Substitutions in a minibinder against a DUF4806 domain-containing protein

The target was a DUF4806 domain-containing protein from Aedes albopictus.

Target sequence, possibly one domain of the protein: MGDHRNIPTHIRRLFSDRSLENYTYHGVNNPQYPRKAMKDYDIFTNCLLVAWEDDGITADELRMSLIKATQKAKQHLSSARYYKRYREQLLEKRKASWKSKKFISE

Starting binder: MLEKFKSFMEKLEKAGDDGIESELSTYGVLAELFKDEKNKKDILEFIQLFVKSFEEKAKDESQEEQYYNLFSKVFKEYAKRNGLDFSIEEFLNQ

Every structure and change in binding described here was computed rather than measured.

The first step combined K38F, K41A and S53A in the binder. K38 had formed a salt bridge with target D42, K41 had rested on target Y41, and S53 had touched target F15 while hydrogen-bonding to S19 and the S16 backbone. Placed in the starting design, the set seemed highly unfavorable to predicted binding. No reliable complex emerged, possibly in part because alanine lacks the serine hydroxyl.

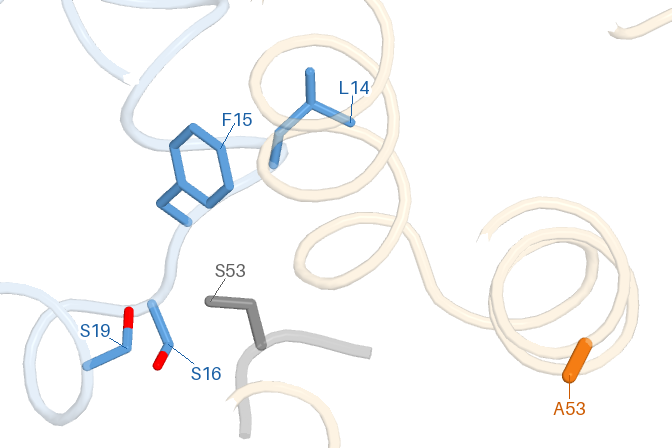
S53A overlaid on the earlier pose near target F15, S16 and S19, with the old side chain gray, the new one orange and target residues blue. Each close-up shows one of several predicted models, with close polar atoms joined by dashes; the discussion ignores those that don't recur across predictions.

Next came L49F, S53G and R81N. L49 had nestled among target F15, S19, Y23 and F44, a helical turn from binder S53, while R81 had touched target N46. The variant showed far poorer predicted binding than the start. Its placement was uncertain, but phenylalanine may have crowded the leucine site, and glycine tends to destabilize helices.

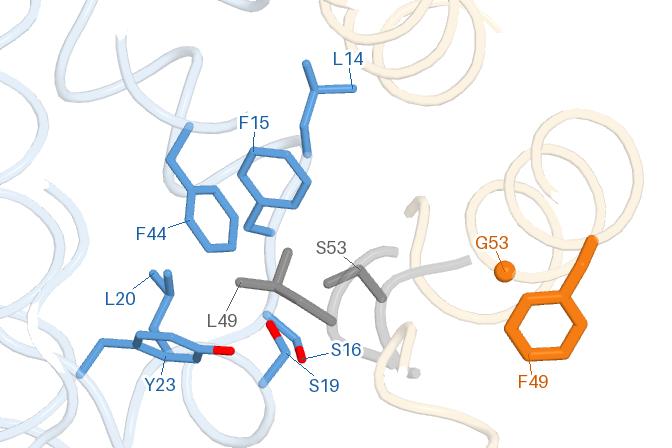
L49F and S53G overlaid on the earlier pose near target F15, S19, Y23 and F44.

D42E was paired with Y78F. Binder D42 had lain against target Y41, near the like charge of the target's own D42, and Y78 against target I43 and C47. Predicted recognition improved over the start, and this became the working design. E42 hydrogen-bonded to the backbone of target D42 and I43, F78 kept the tyrosine's contacts, and binder R81 gained a salt bridge with target D42. Glutamate's longer reach may have helped, though neither substitution was tested alone.

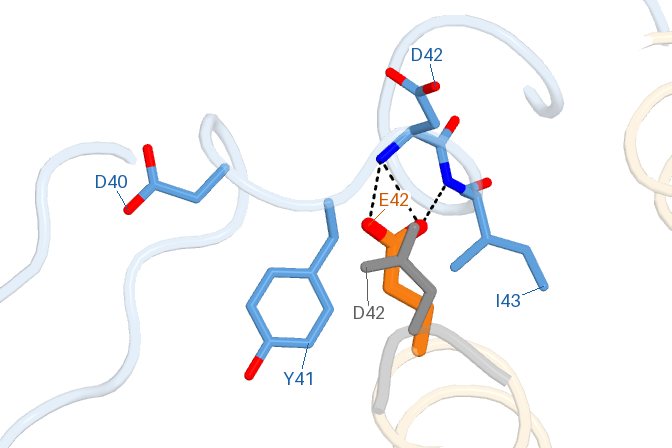
Binder D42E beside target Y41, D42 and I43.

L49N, K52Q and K73R changed the leucine among the target's aromatic rings, a lysine against target R18 and S19, and a lysine on target A51. The computed effect on binding was strongly unfavorable. The binder could not be placed reliably, perhaps because polar asparagine suited those rings poorly.

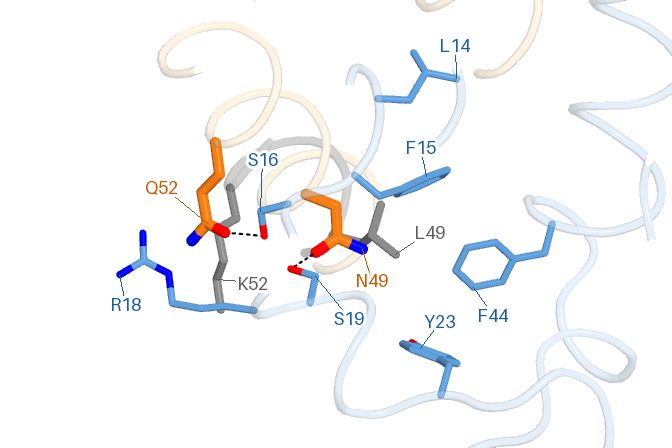
L49N and K52Q near target F15, R18, S19, Y23 and F44.

The next step joined K57Q and L70Y. K57 had hydrogen-bonded to the target R12 backbone and lain along R13, F15 and S16, while L70 had touched target F15 and W52. In the working design, the pair appeared unfavorable to modelled binding. Q57 bonded to the target R13 backbone and touched S16, and Y70 met target L14 and W52. Both had left target F15, which may have contributed.

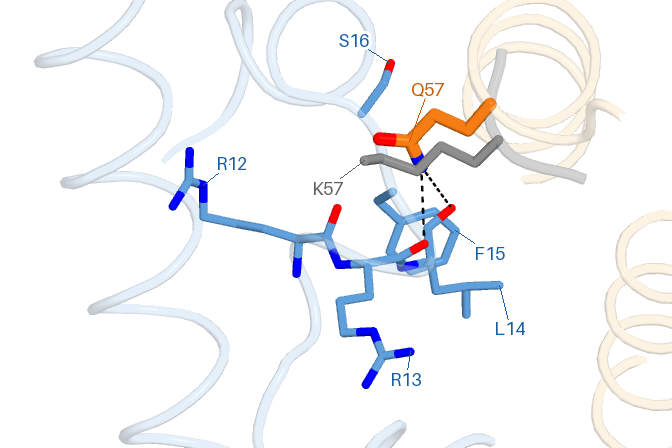
K57Q beside target R12, R13, F15 and S16.

F46Y and E77I altered a ring lying on target I43 and F44 and a glutamate against target C47 and V50. The variant showed much poorer predicted binding than the working design. No dependable arrangement was found, and burying a new hydroxyl against nonpolar residues was one possible cost.

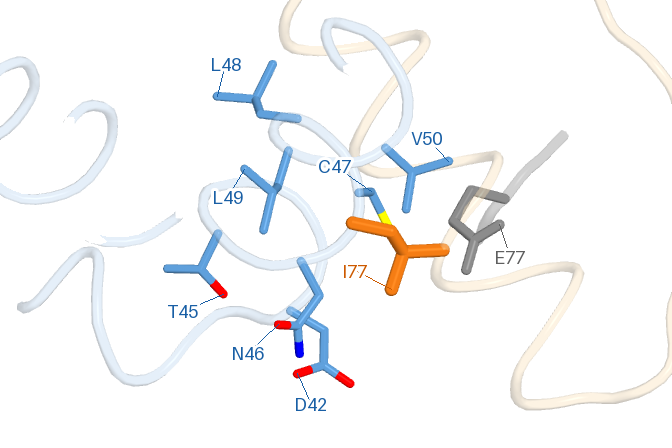
E77I overlaid on the earlier pose near target N46, C47 and V50.

K57R and Q66E replaced the lysine bonded to the target R12 backbone and a glutamine that only grazed target M1 and L14. Predicted recognition was about equal to that of the working design, which was retained. R57 kept the backbone bond but lost packing on target R13 and F15, while E66 formed a salt bridge with target R13 and touched L14. Gains and losses may have cancelled.

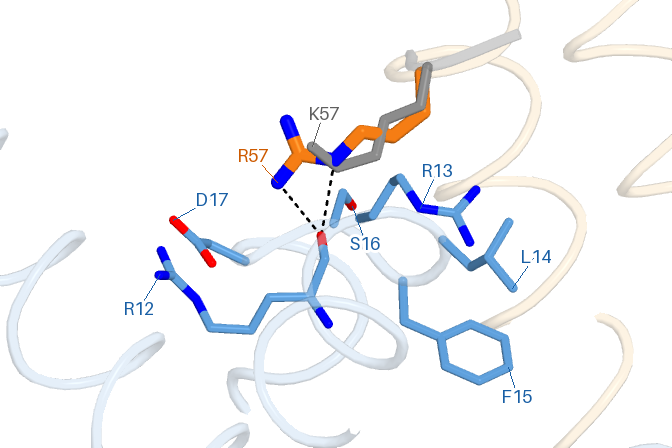
K57R beside target R12, R13, F15 and S16.

E56Y, V74F and R81A followed. E56 had a hydrogen bond to target S16 and a salt bridge with R18, V74 sat against target I43 and C47, and R81 paired with target D42. The expected effect on binding was severely negative. No trustworthy complex resulted, plausibly because salt bridges were removed while a bulky ring entered a valine's space.

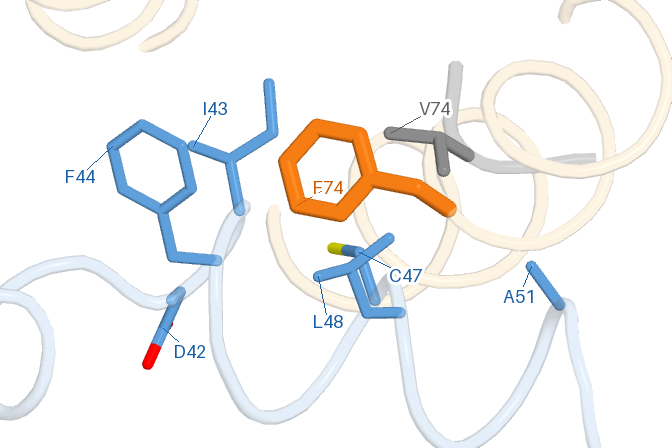
V74F overlaid on the earlier pose near target I43, C47 and L48.

L49T, S53T and K57H changed three residues along one binder helix, all touching target F15. Together they seemed unfavorable to predicted binding. T49 no longer reached target Y23, T53 lost the hydrogen bond to target S19, and H57 left target F15 and bonded to the R13 backbone instead of R12. The helix probably fitted less closely, despite new contacts elsewhere.

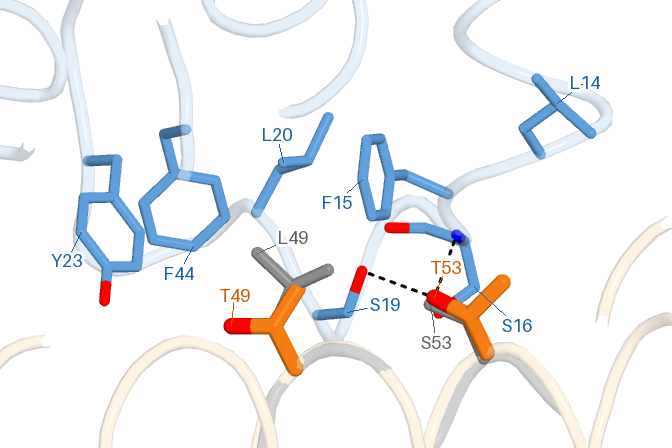
L49T and S53T near target F15, S16, S19 and Y23.

F46Y, F75Y and F78H replaced three phenylalanines gathered around target I43. This variant showed far weaker computed binding. Its position was unresolved, but each new ring carried polar atoms, which are costly to bury against an isoleucine that offers them no side-chain partner.

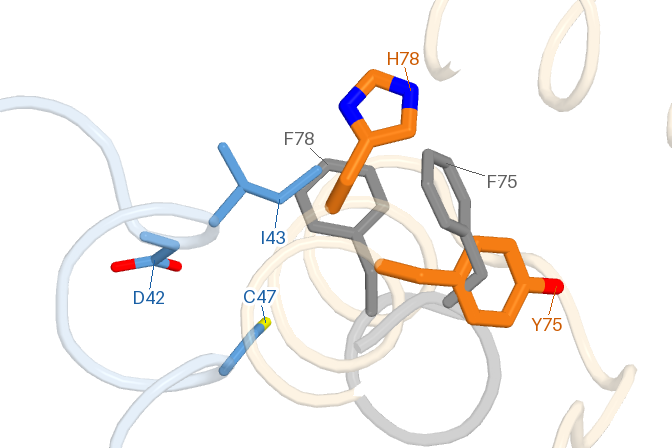
F78H and F75Y overlaid on the earlier pose near target D42, I43 and C47.

F46L and L49H changed two residues that shared contact with target F44. Modelled recognition was far poorer than in the working design. No clear binding mode emerged. A smaller side chain at 46 and a more polar one at 49 may have left the hydrophobic surface poorly covered.

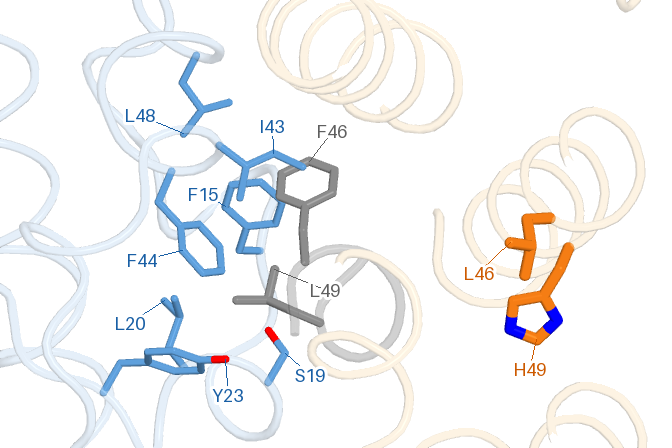
L49H and F46L overlaid on the earlier pose near target F15, Y23, I43 and F44.

E45D, K57M and L70T came together. E45 had a hydrogen bond to target Y23, a salt bridge with K36 and contact with Y41. K57 still lay along target R13, F15 and S16, and L70 against target F15 and W52. The predicted effect on binding was favorable, and all three entered the working design. D45 kept the salt bridge and hydrogen-bonded to target Y41 instead of Y23. M57 lost the bond to target R12 but preserved the lysine's packing, and T70 left target F15 but hydrogen-bonded to W52. Methionine may have suited its site by filling it without a positive charge near the target's arginines, though its share could not be separated.

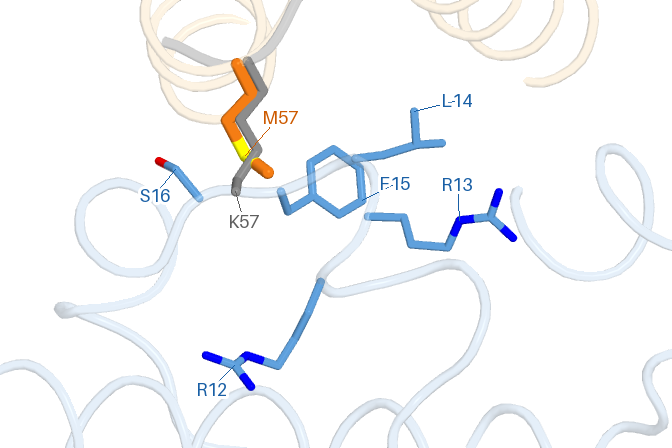
K57M beside target R12, R13, F15 and S16.

L49F and R81Y replaced the leucine against target F15, Y23 and F44 and the arginine paired with target D42. In the new working design, they appeared very unfavorable to predicted binding. The complex could not be modelled with confidence, which again fitted crowding at 49, although the arginine's charge was also gone.

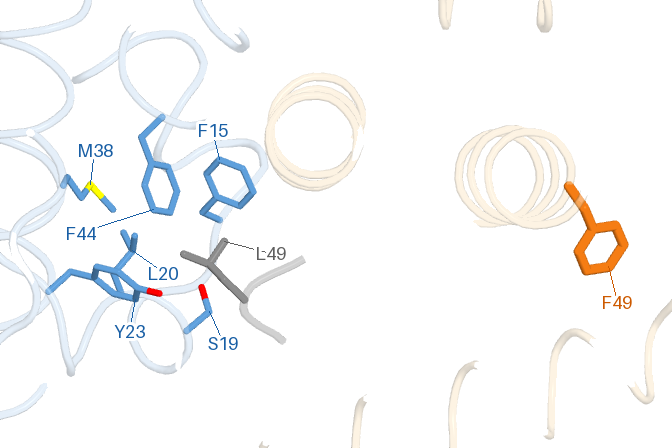
L49F overlaid on the earlier pose near target F15, S19, Y23 and F44.

K52L was combined with Q66F. K52 had rested on target R18 and S19, whereas Q66 had only brushed target L14. The variant showed better predicted binding and became the working design. L52 kept the lysine's contacts, F66 settled against target H10, R13, L14 and W52, and binder F50 now met target L14. The ring probably covered an underused surface, and leucine may have relieved repulsion from target R18. Either could have supplied the gain.

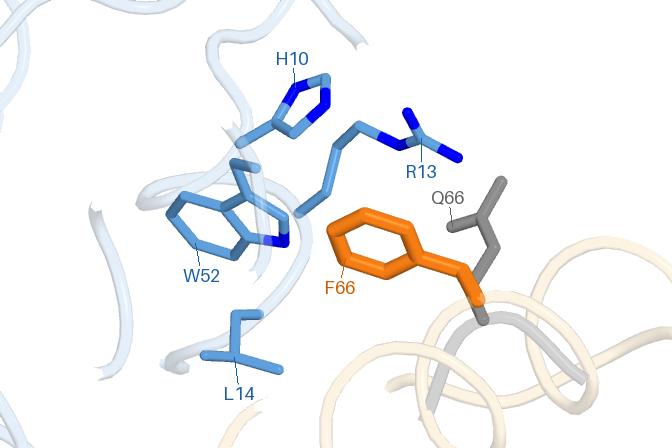
Q66F beside target H10, R13, L14 and W52.

L52N and E77I changed that leucine on target R18 and S19 and the glutamate on target C47 and V50. Predicted recognition fell below that of the working design. N52 scarcely reached target S19, I77 added target A51 to the glutamate's contacts, and binder M57 slipped off target F15. The lost packing may have outweighed the addition.

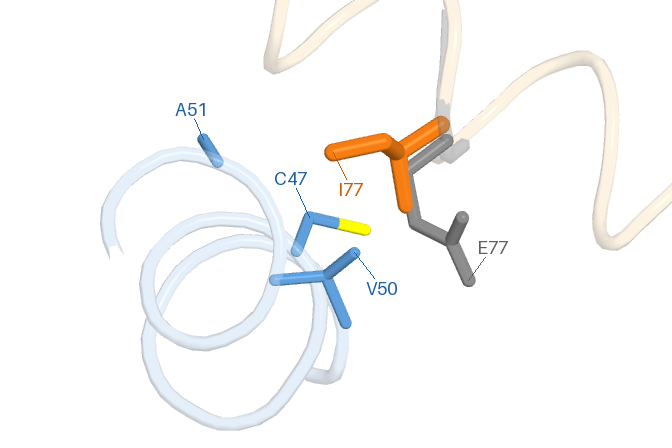
E77I beside target C47, V50 and A51.

K38R and K73I altered one lysine only marginally touching target D40 and D42, and another resting on target A51. The computed effect on binding was unfavorable. R38 stayed peripheral, I73 met target V50 as well as A51, and binder M57 lost target F15. These small shifts did not clearly explain the result.

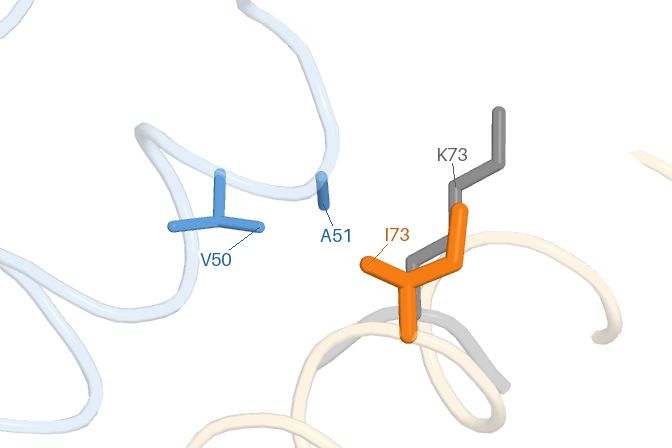
K73I beside target V50 and A51.

K38I and F46H replaced the same peripheral lysine and the ring now against target F15, I43 and F44. The pair seemed strongly detrimental to predicted binding. No convincing complex formed, perhaps because histidine was too polar for that patch.

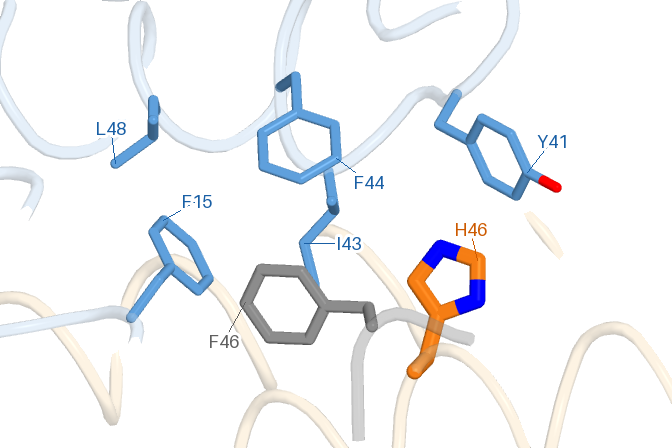
F46H near target F15, I43 and F44.

S53M and E56D changed the serine bonded to target S16 and S19 and the glutamate bonded to target S16 and R18. The variant showed much poorer modelled binding. M53 touched only target L14, D56 hardly reached target S16, and binder F46 and M57 both lost target F15. Methionine probably pushed the helix away, while aspartate seemed too short to keep the salt bridge.

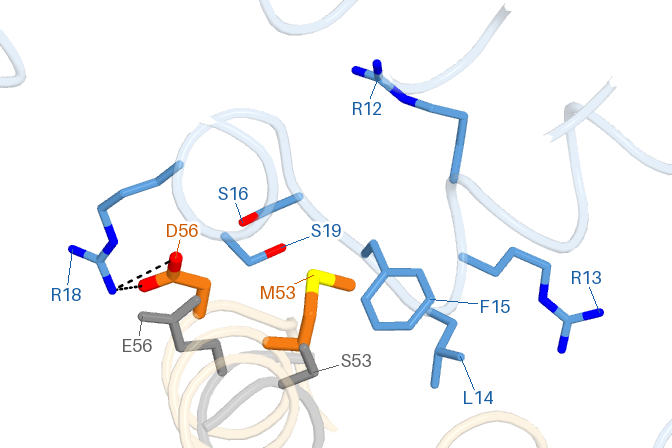
S53M and E56D near target L14, F15, S16, R18 and S19.

F46R and F50M replaced the ring on target F15, I43 and F44 and the ring on target L14. Predicted recognition was far poorer than in the working design. The binder found no reliable placement, with a charge in the nonpolar patch a likely contributor.

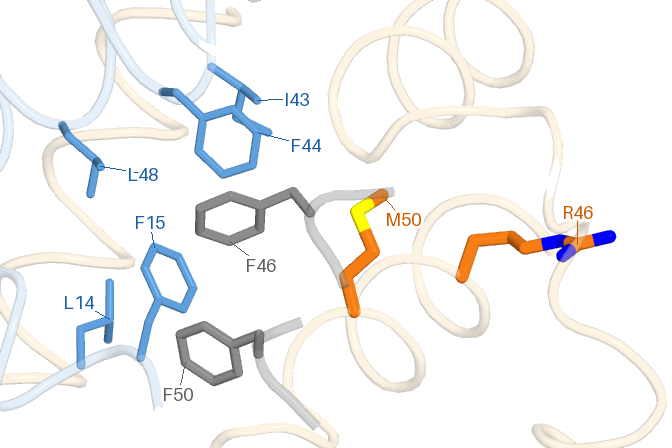
F46R and F50M overlaid on the earlier pose near target L14, F15, I43 and F44.

The best design overall carried D42E, E45D, K52L, K57M, Q66F, L70T and Y78F. It was predicted to bind far better than the start, with a confidently modelled interface.

Final binder: MLEKFKSFMEKLEKAGDDGIESELSTYGVLAELFKDEKNKKEILDFIQLFVLSFEEMAKDESQEEFYYNTFSKVFKEFAKRNGLDFSIEEFLNQ

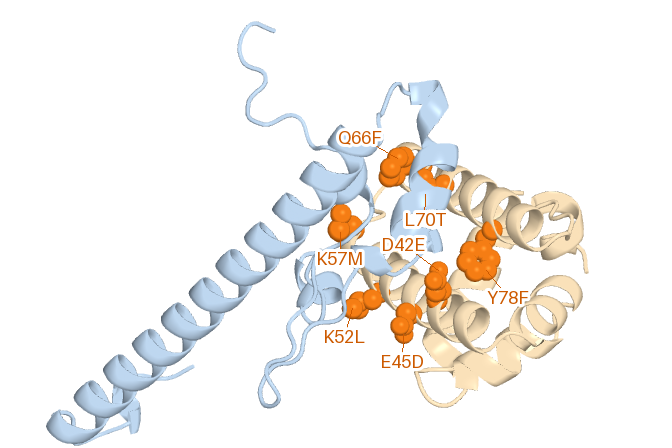
The final complex, with the target pale blue, the binder pale orange and side chains that differ from the start as orange spheres.

Against this target, the predictions favored two binder helices presenting a closely fitted hydrophobic face. Phenylalanine at 46 and leucine at 49 covered target F15 and F44, while V74, F75 and F78 surrounded target I43. The favored combinations extended that face with leucine at 52 beside target R18, methionine at 57 along target R13 and F15, and phenylalanine at 66 against target L14 and W52.

They also favored polar side chains of suitable reach: a small serine at 53 for target S16 and S19, glutamate at 56 for target R18, glutamate at 42 for the target backbone at D42 and I43, aspartate at 45 for target K36 and Y41, and threonine at 70 for target W52. They argued against added polarity or charge at 46, a ring or a polar residue at 49, and replacing the serine at 53. Every variant that changed one of those three positions fared worse in the predictions, although each carried other substitutions too, so these single-position preferences remained inferences.